# Editing a minibinder against a viral tail protein

The target is a tail protein from a viral metagenome.

Target sequence: MRPKVNRSARDIQDTDLTVITNSDGKQEFMYKMGDVAGYVLKSISASSAFINQTSVTVTHGRGYKPIVWIEDGSSEMLGSFGCTHTSVLAFTITFAVSQSGTIHYI

Starting binder: DRYRFTLNGEEMELIREDGRIIVILESGTVLTFDVSALPQGIWHPIPGNRLVSVIVIRDDDGNLVVIINVYRQNPERPDRYKPIDEITFIFPPD

All structures here, and all verdicts on whether an edit strengthens, weakens or preserves binding, are computed rather than measured.

## P39D, D60Y, R80H and I87M

With P39D, D60Y, R80H and I87M, predicted affinity falls far below that of the starting design. Originally, binder P39 rests against target Y64, P66 and I67, while binder R80 forms a salt bridge with target D72 and a hydrogen bond with Q99. The variant cannot be placed reliably on the target. Putting a charge against a nonpolar patch or shortening the arginine could each be responsible.

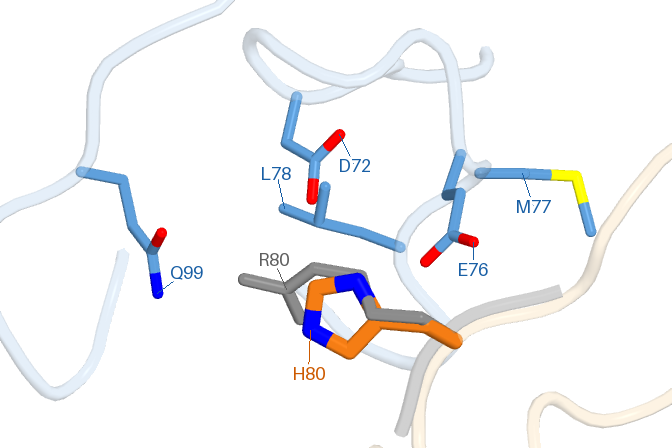
R80H laid onto the earlier pose near target D72, E76 and Q99, with the old side chain gray, the new one orange and target residues blue. The close-ups each come from a single predicted structure, whose polar contacts are dashed; the text follows the consensus of the predictions, so the two can differ.

## F5M, W43M, N63M and T88E

The variant carrying F5M, W43M, N63M and T88E ranks lower than the start. Binder W43, on strand 5, covers target I67, W69 and M77, whereas methionine reaches only M77. The other edited positions had no stable contacts to lose, so removing the broad aromatic ring is the likeliest cause.

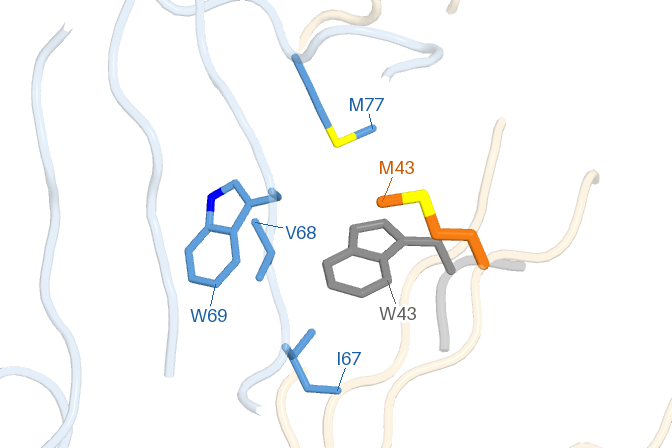
W43M beside target I67, W69 and M77.

## R77K, R80E, Y81A and E86N

Combining R77K, R80E, Y81A and E86N is predicted to diminish binding severely. In the starting binder, R77 and R80 both pair with target D72, and R77 also with target E76. Binder Y81 lies against target M77 and G79. No dependable complex emerges for the variant, plausibly because glutamate repels the acidic patch and alanine gives up the ring's packing.

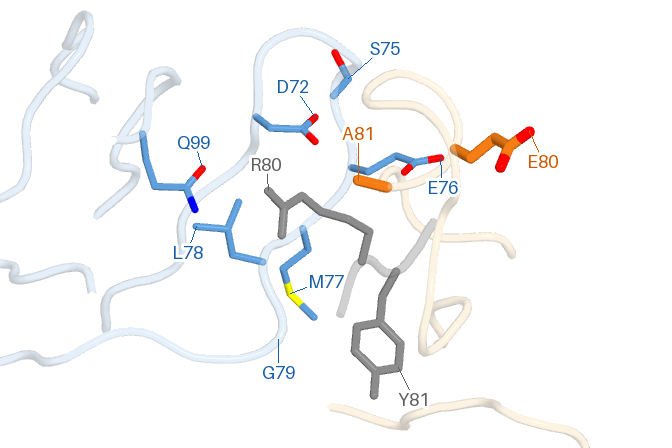
R80E and Y81A laid onto the earlier pose near target D72, E76, M77 and G79.

## Y3W, V30E, Y71W and P92E

Predicted affinity increases with Y3W, V30E, Y71W and P92E. Binder W3 keeps the contact with target P3 and adds I20. Near the binder's C terminus, E92 trades proline's contact with target M1 for a salt bridge to K4. Binder W71 meets target M77 as tyrosine did, and E30 has no lasting contact.

Binder R2 and R4 also gain backbone hydrogen bonds to target S23 and T21. Better anchoring of both binder ends may explain the gain, though no edit is isolated. All four are carried forward in the best design so far.

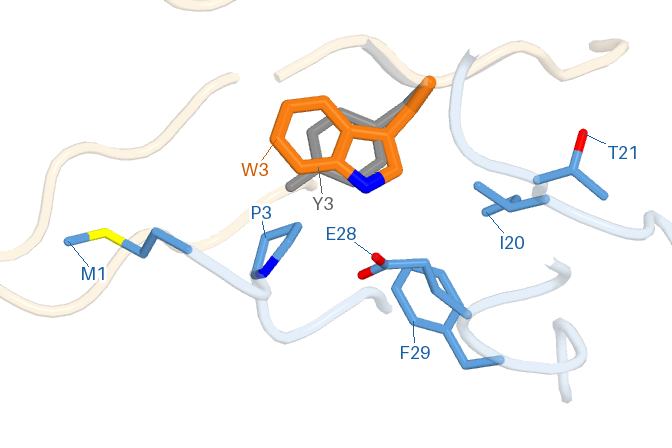
Y3W near target P3, I20 and T21, with the old binder laid onto the new pose.

## I57Y and W71Y

Adding I57Y and the reversion W71Y gives a variant that ranks worse than the best design so far. Binder Y57 retains target I44 and I106 and adds a hydrogen bond to the V40 backbone. Binder Y71 still meets target M77. These local contacts do not explain the decline, but farther away, binder R2 and W3 lose target S23 and I20.

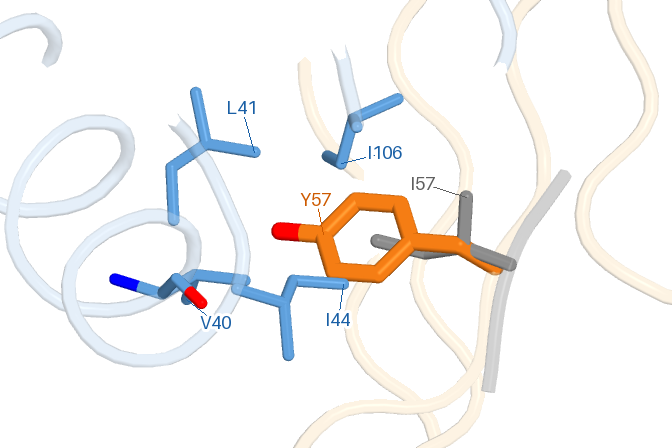
I57Y among target V40, L41, I44 and I106.

## D79E, P83A, E86D and E92M

Under D79E, P83A, E86D and E92M, predicted affinity decreases. Binder E79 keeps a backbone bond to target G79 but loses aspartate's bonds to S80. Binder positions 83 and 86 release target R10 and S8, and M92 replaces the salt bridge to target K4 with packing against M1 and I20. Several polar links vanish together, and any could contribute.

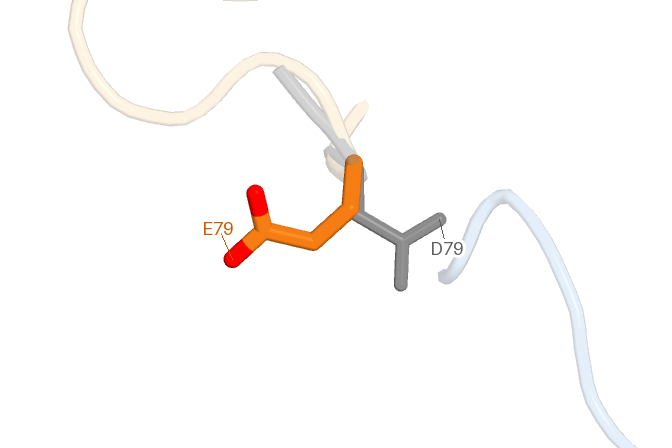
D79E, with the old binder laid onto the new pose.

## D1F and R16I

The pair D1F and R16I ranks lower. Binder D1 hydrogen-bonds to the backbone of target M1, which binder R16 only grazes, and neither replacement holds a contact. Binder R2 and W3 also lose target S23 and I20, suggesting a loosened binder N terminus.

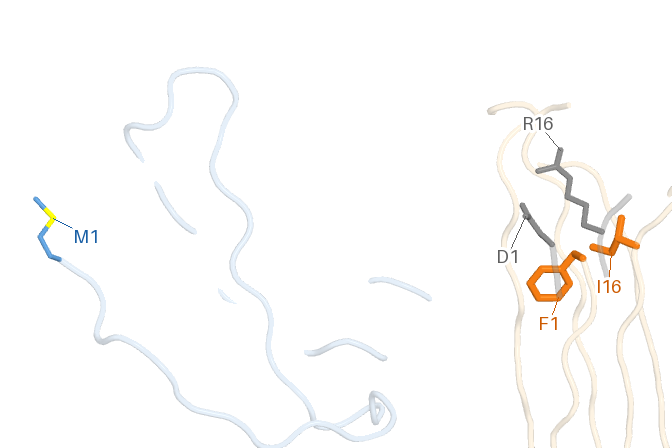
D1F and R16I near target M1.

## P39W and E86L

With P39W and E86L, predicted affinity falls steeply. Before the edits, binder P39 sits against target Y64 and I67, and binder E86 shares a backbone hydrogen bond with target S8. The variant's placement is uncertain. Bulky tryptophan, like charged aspartate, may suit this site less well than compact proline, but E86L could also be responsible.

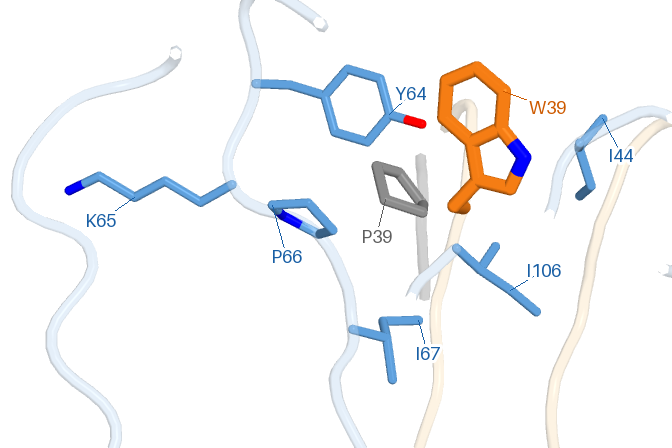
P39W near target Y64, P66, I67 and I106.

## R72K and F91L

Together, R72K and F91L are predicted to diminish binding. Binder R72 forms a salt bridge with target D11, and binder F91 lies against target M1 and P3. Neither replacement maintains these contacts, and the binder shifts. Preserving charge or hydrophobicity may not suffice when reach and shape change.

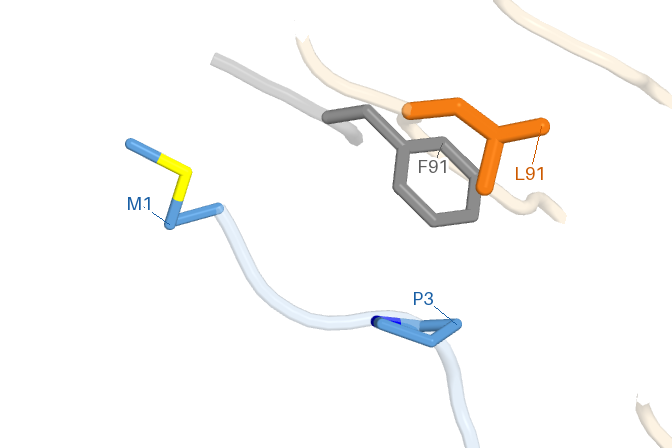
F91L beside target M1 and P3.

## R2S, D79L, I90D and F91M

The variant with R2S, D79L, I90D and F91M ranks far worse. Binder positions 2 and 90 lose backbone hydrogen bonds to target S23 and K4, and M91 leaves target M1 and P3. Binder L79 keeps its backbone bond to target G79 but lacks a polar side chain for S80. Backbone bonds to target T21 and R10 disappear too, suggesting that side-chain edits can undo strand pairing.

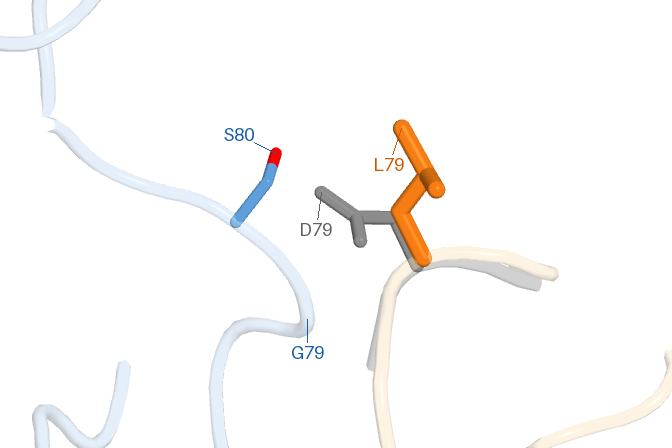
D79L beside target G79 and S80.

## F5Y and R16V

F5Y and R16V leave predicted affinity essentially unchanged and are not kept. Either ring at binder position 5 only brushes the target around I20, and valine at 16 gives up just a marginal contact with target M1. This tolerance hints that D1F mattered more than R16I earlier.

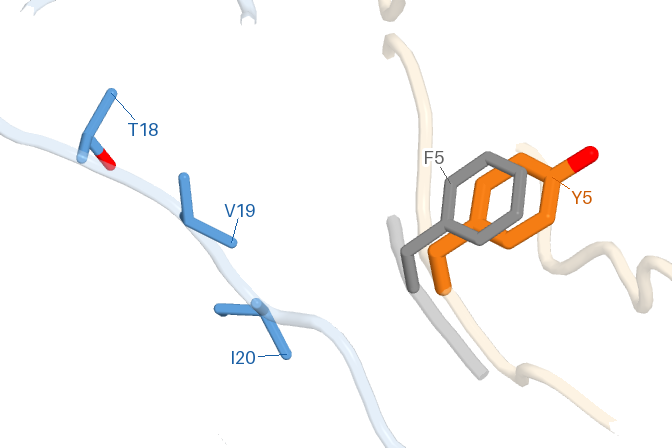
F5Y near target T18, V19 and I20.

## N8T, R80K, K82E and D85N

Predicted affinity decreases sharply with N8T, R80K, K82E and D85N. In the best design so far, binder R80 and D85 form salt bridges with target D72 and R7, and binder K82 lies against target E76. The variant has no trustworthy modelled arrangement. Shortening one charged side chain, neutralizing another and placing an acid beside target E76 probably spoils the charge match.

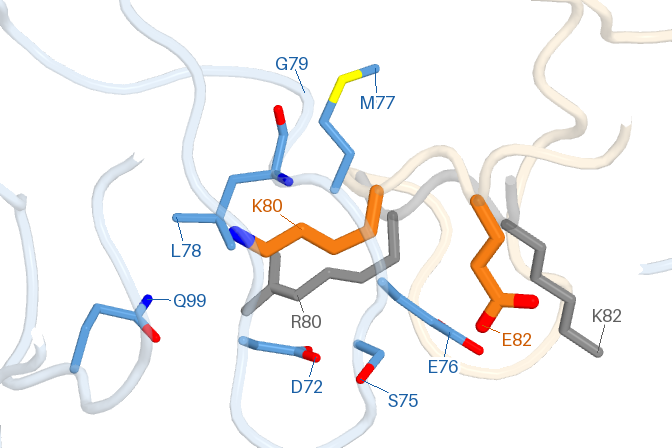
R80K and K82E laid onto the earlier pose near target D72, E76 and L78.

## W3Y, V65I, W71F and I90T

After W3Y, V65I, W71F and I90T, the variant ranks about level, and the edits are not adopted. Binder Y3 reaches target P3 and I20, so that contact does not require tryptophan. Binder F71 still meets target M77, and T90 preserves the backbone bond to target K4. Binder I65 loses target V40 while binder E86 gains it, perhaps compensating.

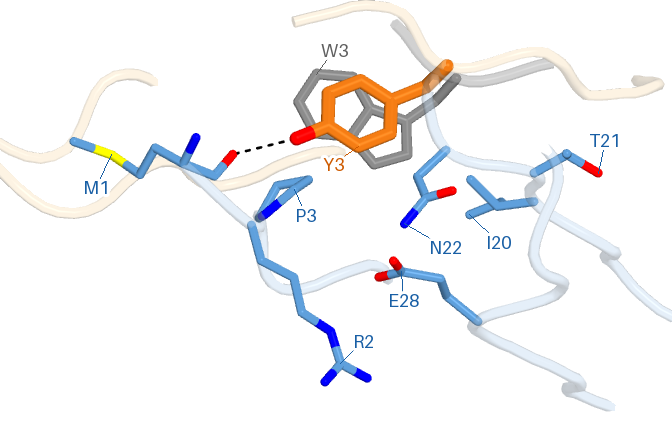
W3Y among target M1, P3, I20 and N22.

## Q40L and I55L

Q40L with I55L makes predicted affinity fall. Binder position 40 only skims target I67 either way. On strand 6, binder I55 touches target I67 and W69, but leucine keeps only W69, so the side chain's branching may matter. Binder F91 also loses target M1.

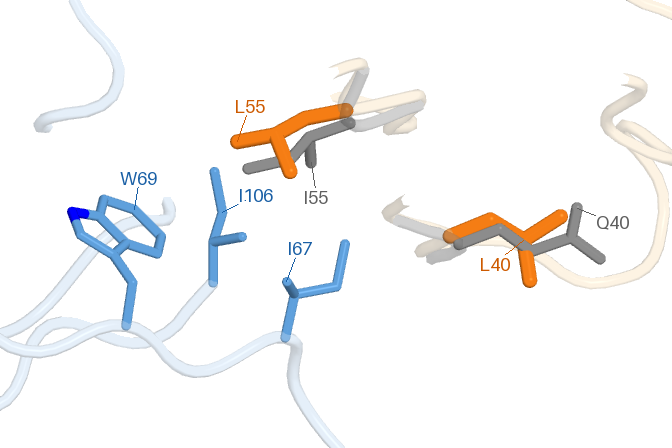
I55L and Q40L near target I67, W69 and I106.

## R20K and D59L

The variant with R20K and D59L ranks higher. Neither new side chain contacts the target consistently, and binder D59's contact with target I44 is gone. Elsewhere, binder L38, P39 and I67 gain packing against target Y64, I106 and V40, respectively, although binder I55 loses target W69. Removing a charge beside a nonpolar surface may let the binder settle better, but the evidence is indirect. Both edits join the best design so far.

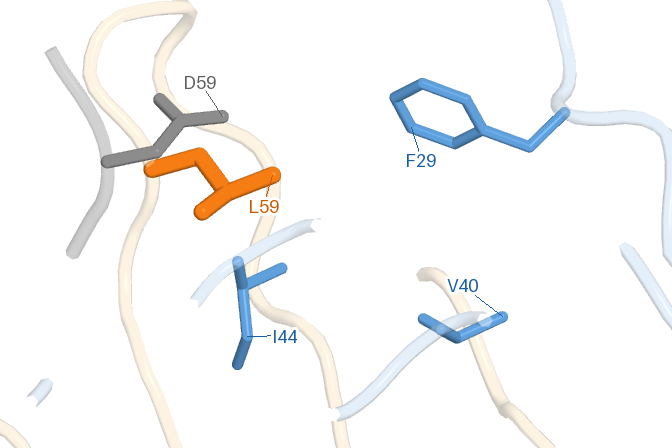
D59L near target F29, V40 and I44.

## Q40M and E92V

Introducing Q40M and E92V is predicted to diminish binding greatly. Binder position 40 remains peripheral, while V92 cannot form the salt bridge to target K4 and instead meets I12. The binder moves, its D1 and W3 losing target M1 and P3. As with E92M, this suggests that the charge pair helps hold the target's N-terminal segment.

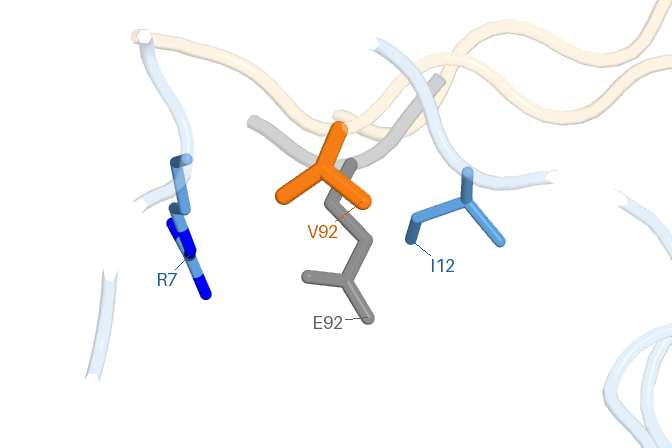
E92V near target R7 and I12, with the old binder laid onto the new pose.

## G41Y and N74R

With G41Y and N74R, the variant ranks far lower. Beforehand, binder N74 hydrogen-bonds to target E76, and binder G41 lies at the edge of target I67. Arginine might seem a natural partner for glutamate, yet no convincing complex is predicted. Either larger side chain may simply lack room.

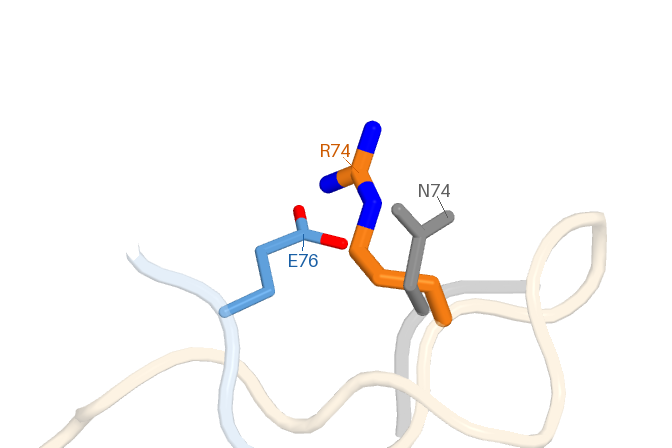
N74R laid onto the earlier pose beside target E76.

## D1N, L51W, E86L and F91M

Predicted affinity falls markedly with D1N, L51W, E86L and F91M. In the best design so far, binder E86 hydrogen-bonds to the backbone of target V40 and L41, which leucine's side chain cannot do. Binder D1 and F91 both engage target M1. The binder shifts and none of the replacements keeps a stable contact, so the cost may be shared.

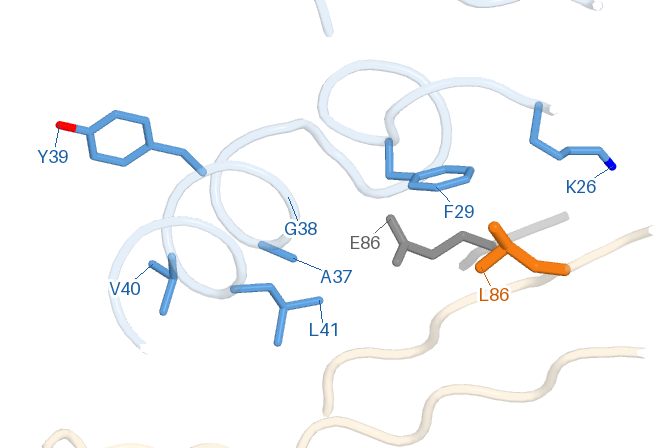
E86L near target Y39, V40 and L41.

## What this target wants from a binder

The overall best design carries Y3W, R20K, V30E, D59L, Y71W and P92E. It ranks far better than the start, and its interface is predicted with confidence.

Final sequence: DRWRFTLNGEEMELIREDGKIIVILESGTELTFDVSALPQGIWHPIPGNRLVSVIVIRLDDGNLVVIINVWRQNPERPDRYKPIDEITFIFEPD

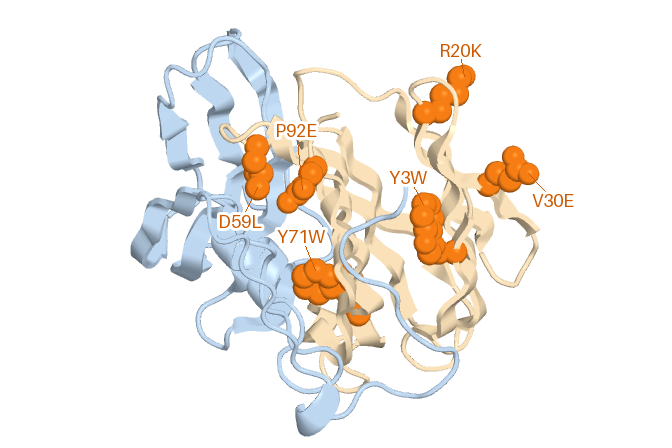
The final complex, with the target pale blue, the binder pale orange and side chains that differ from the start as orange spheres.

Because edits always came in groups, preferences at single positions remain inferences. The predictions favor a well-fitted nonpolar face against target V40, I44, Y64, I67, W69 and M77. The binder supplies compact proline at 39, broad tryptophan at 43, isoleucines at 55, 57 and 67, and tryptophan or perhaps phenylalanine at 71.

Around the target's acidic D72 and E76, they favor binder arginines at 77 and 80 and asparagine at 74, with aspartate at 79 for target S80. At the target's N terminus, they favor aromatic rings at binder positions 3 and 91, aspartate at 1, and glutamate at 92 to pair with target K4. Binder E86 bonds to the target backbone, while binder Y81 and I90 pair their backbones with target M77 and K4.

The predictions argue against charge or bulk at binder position 39, acids facing the acidic patch, nonpolar replacements at 1, 79, 86 or 92, and removing the rings at 43 or 91. Even conservative swaps deserve caution where a contact depends on a side chain's length or branching.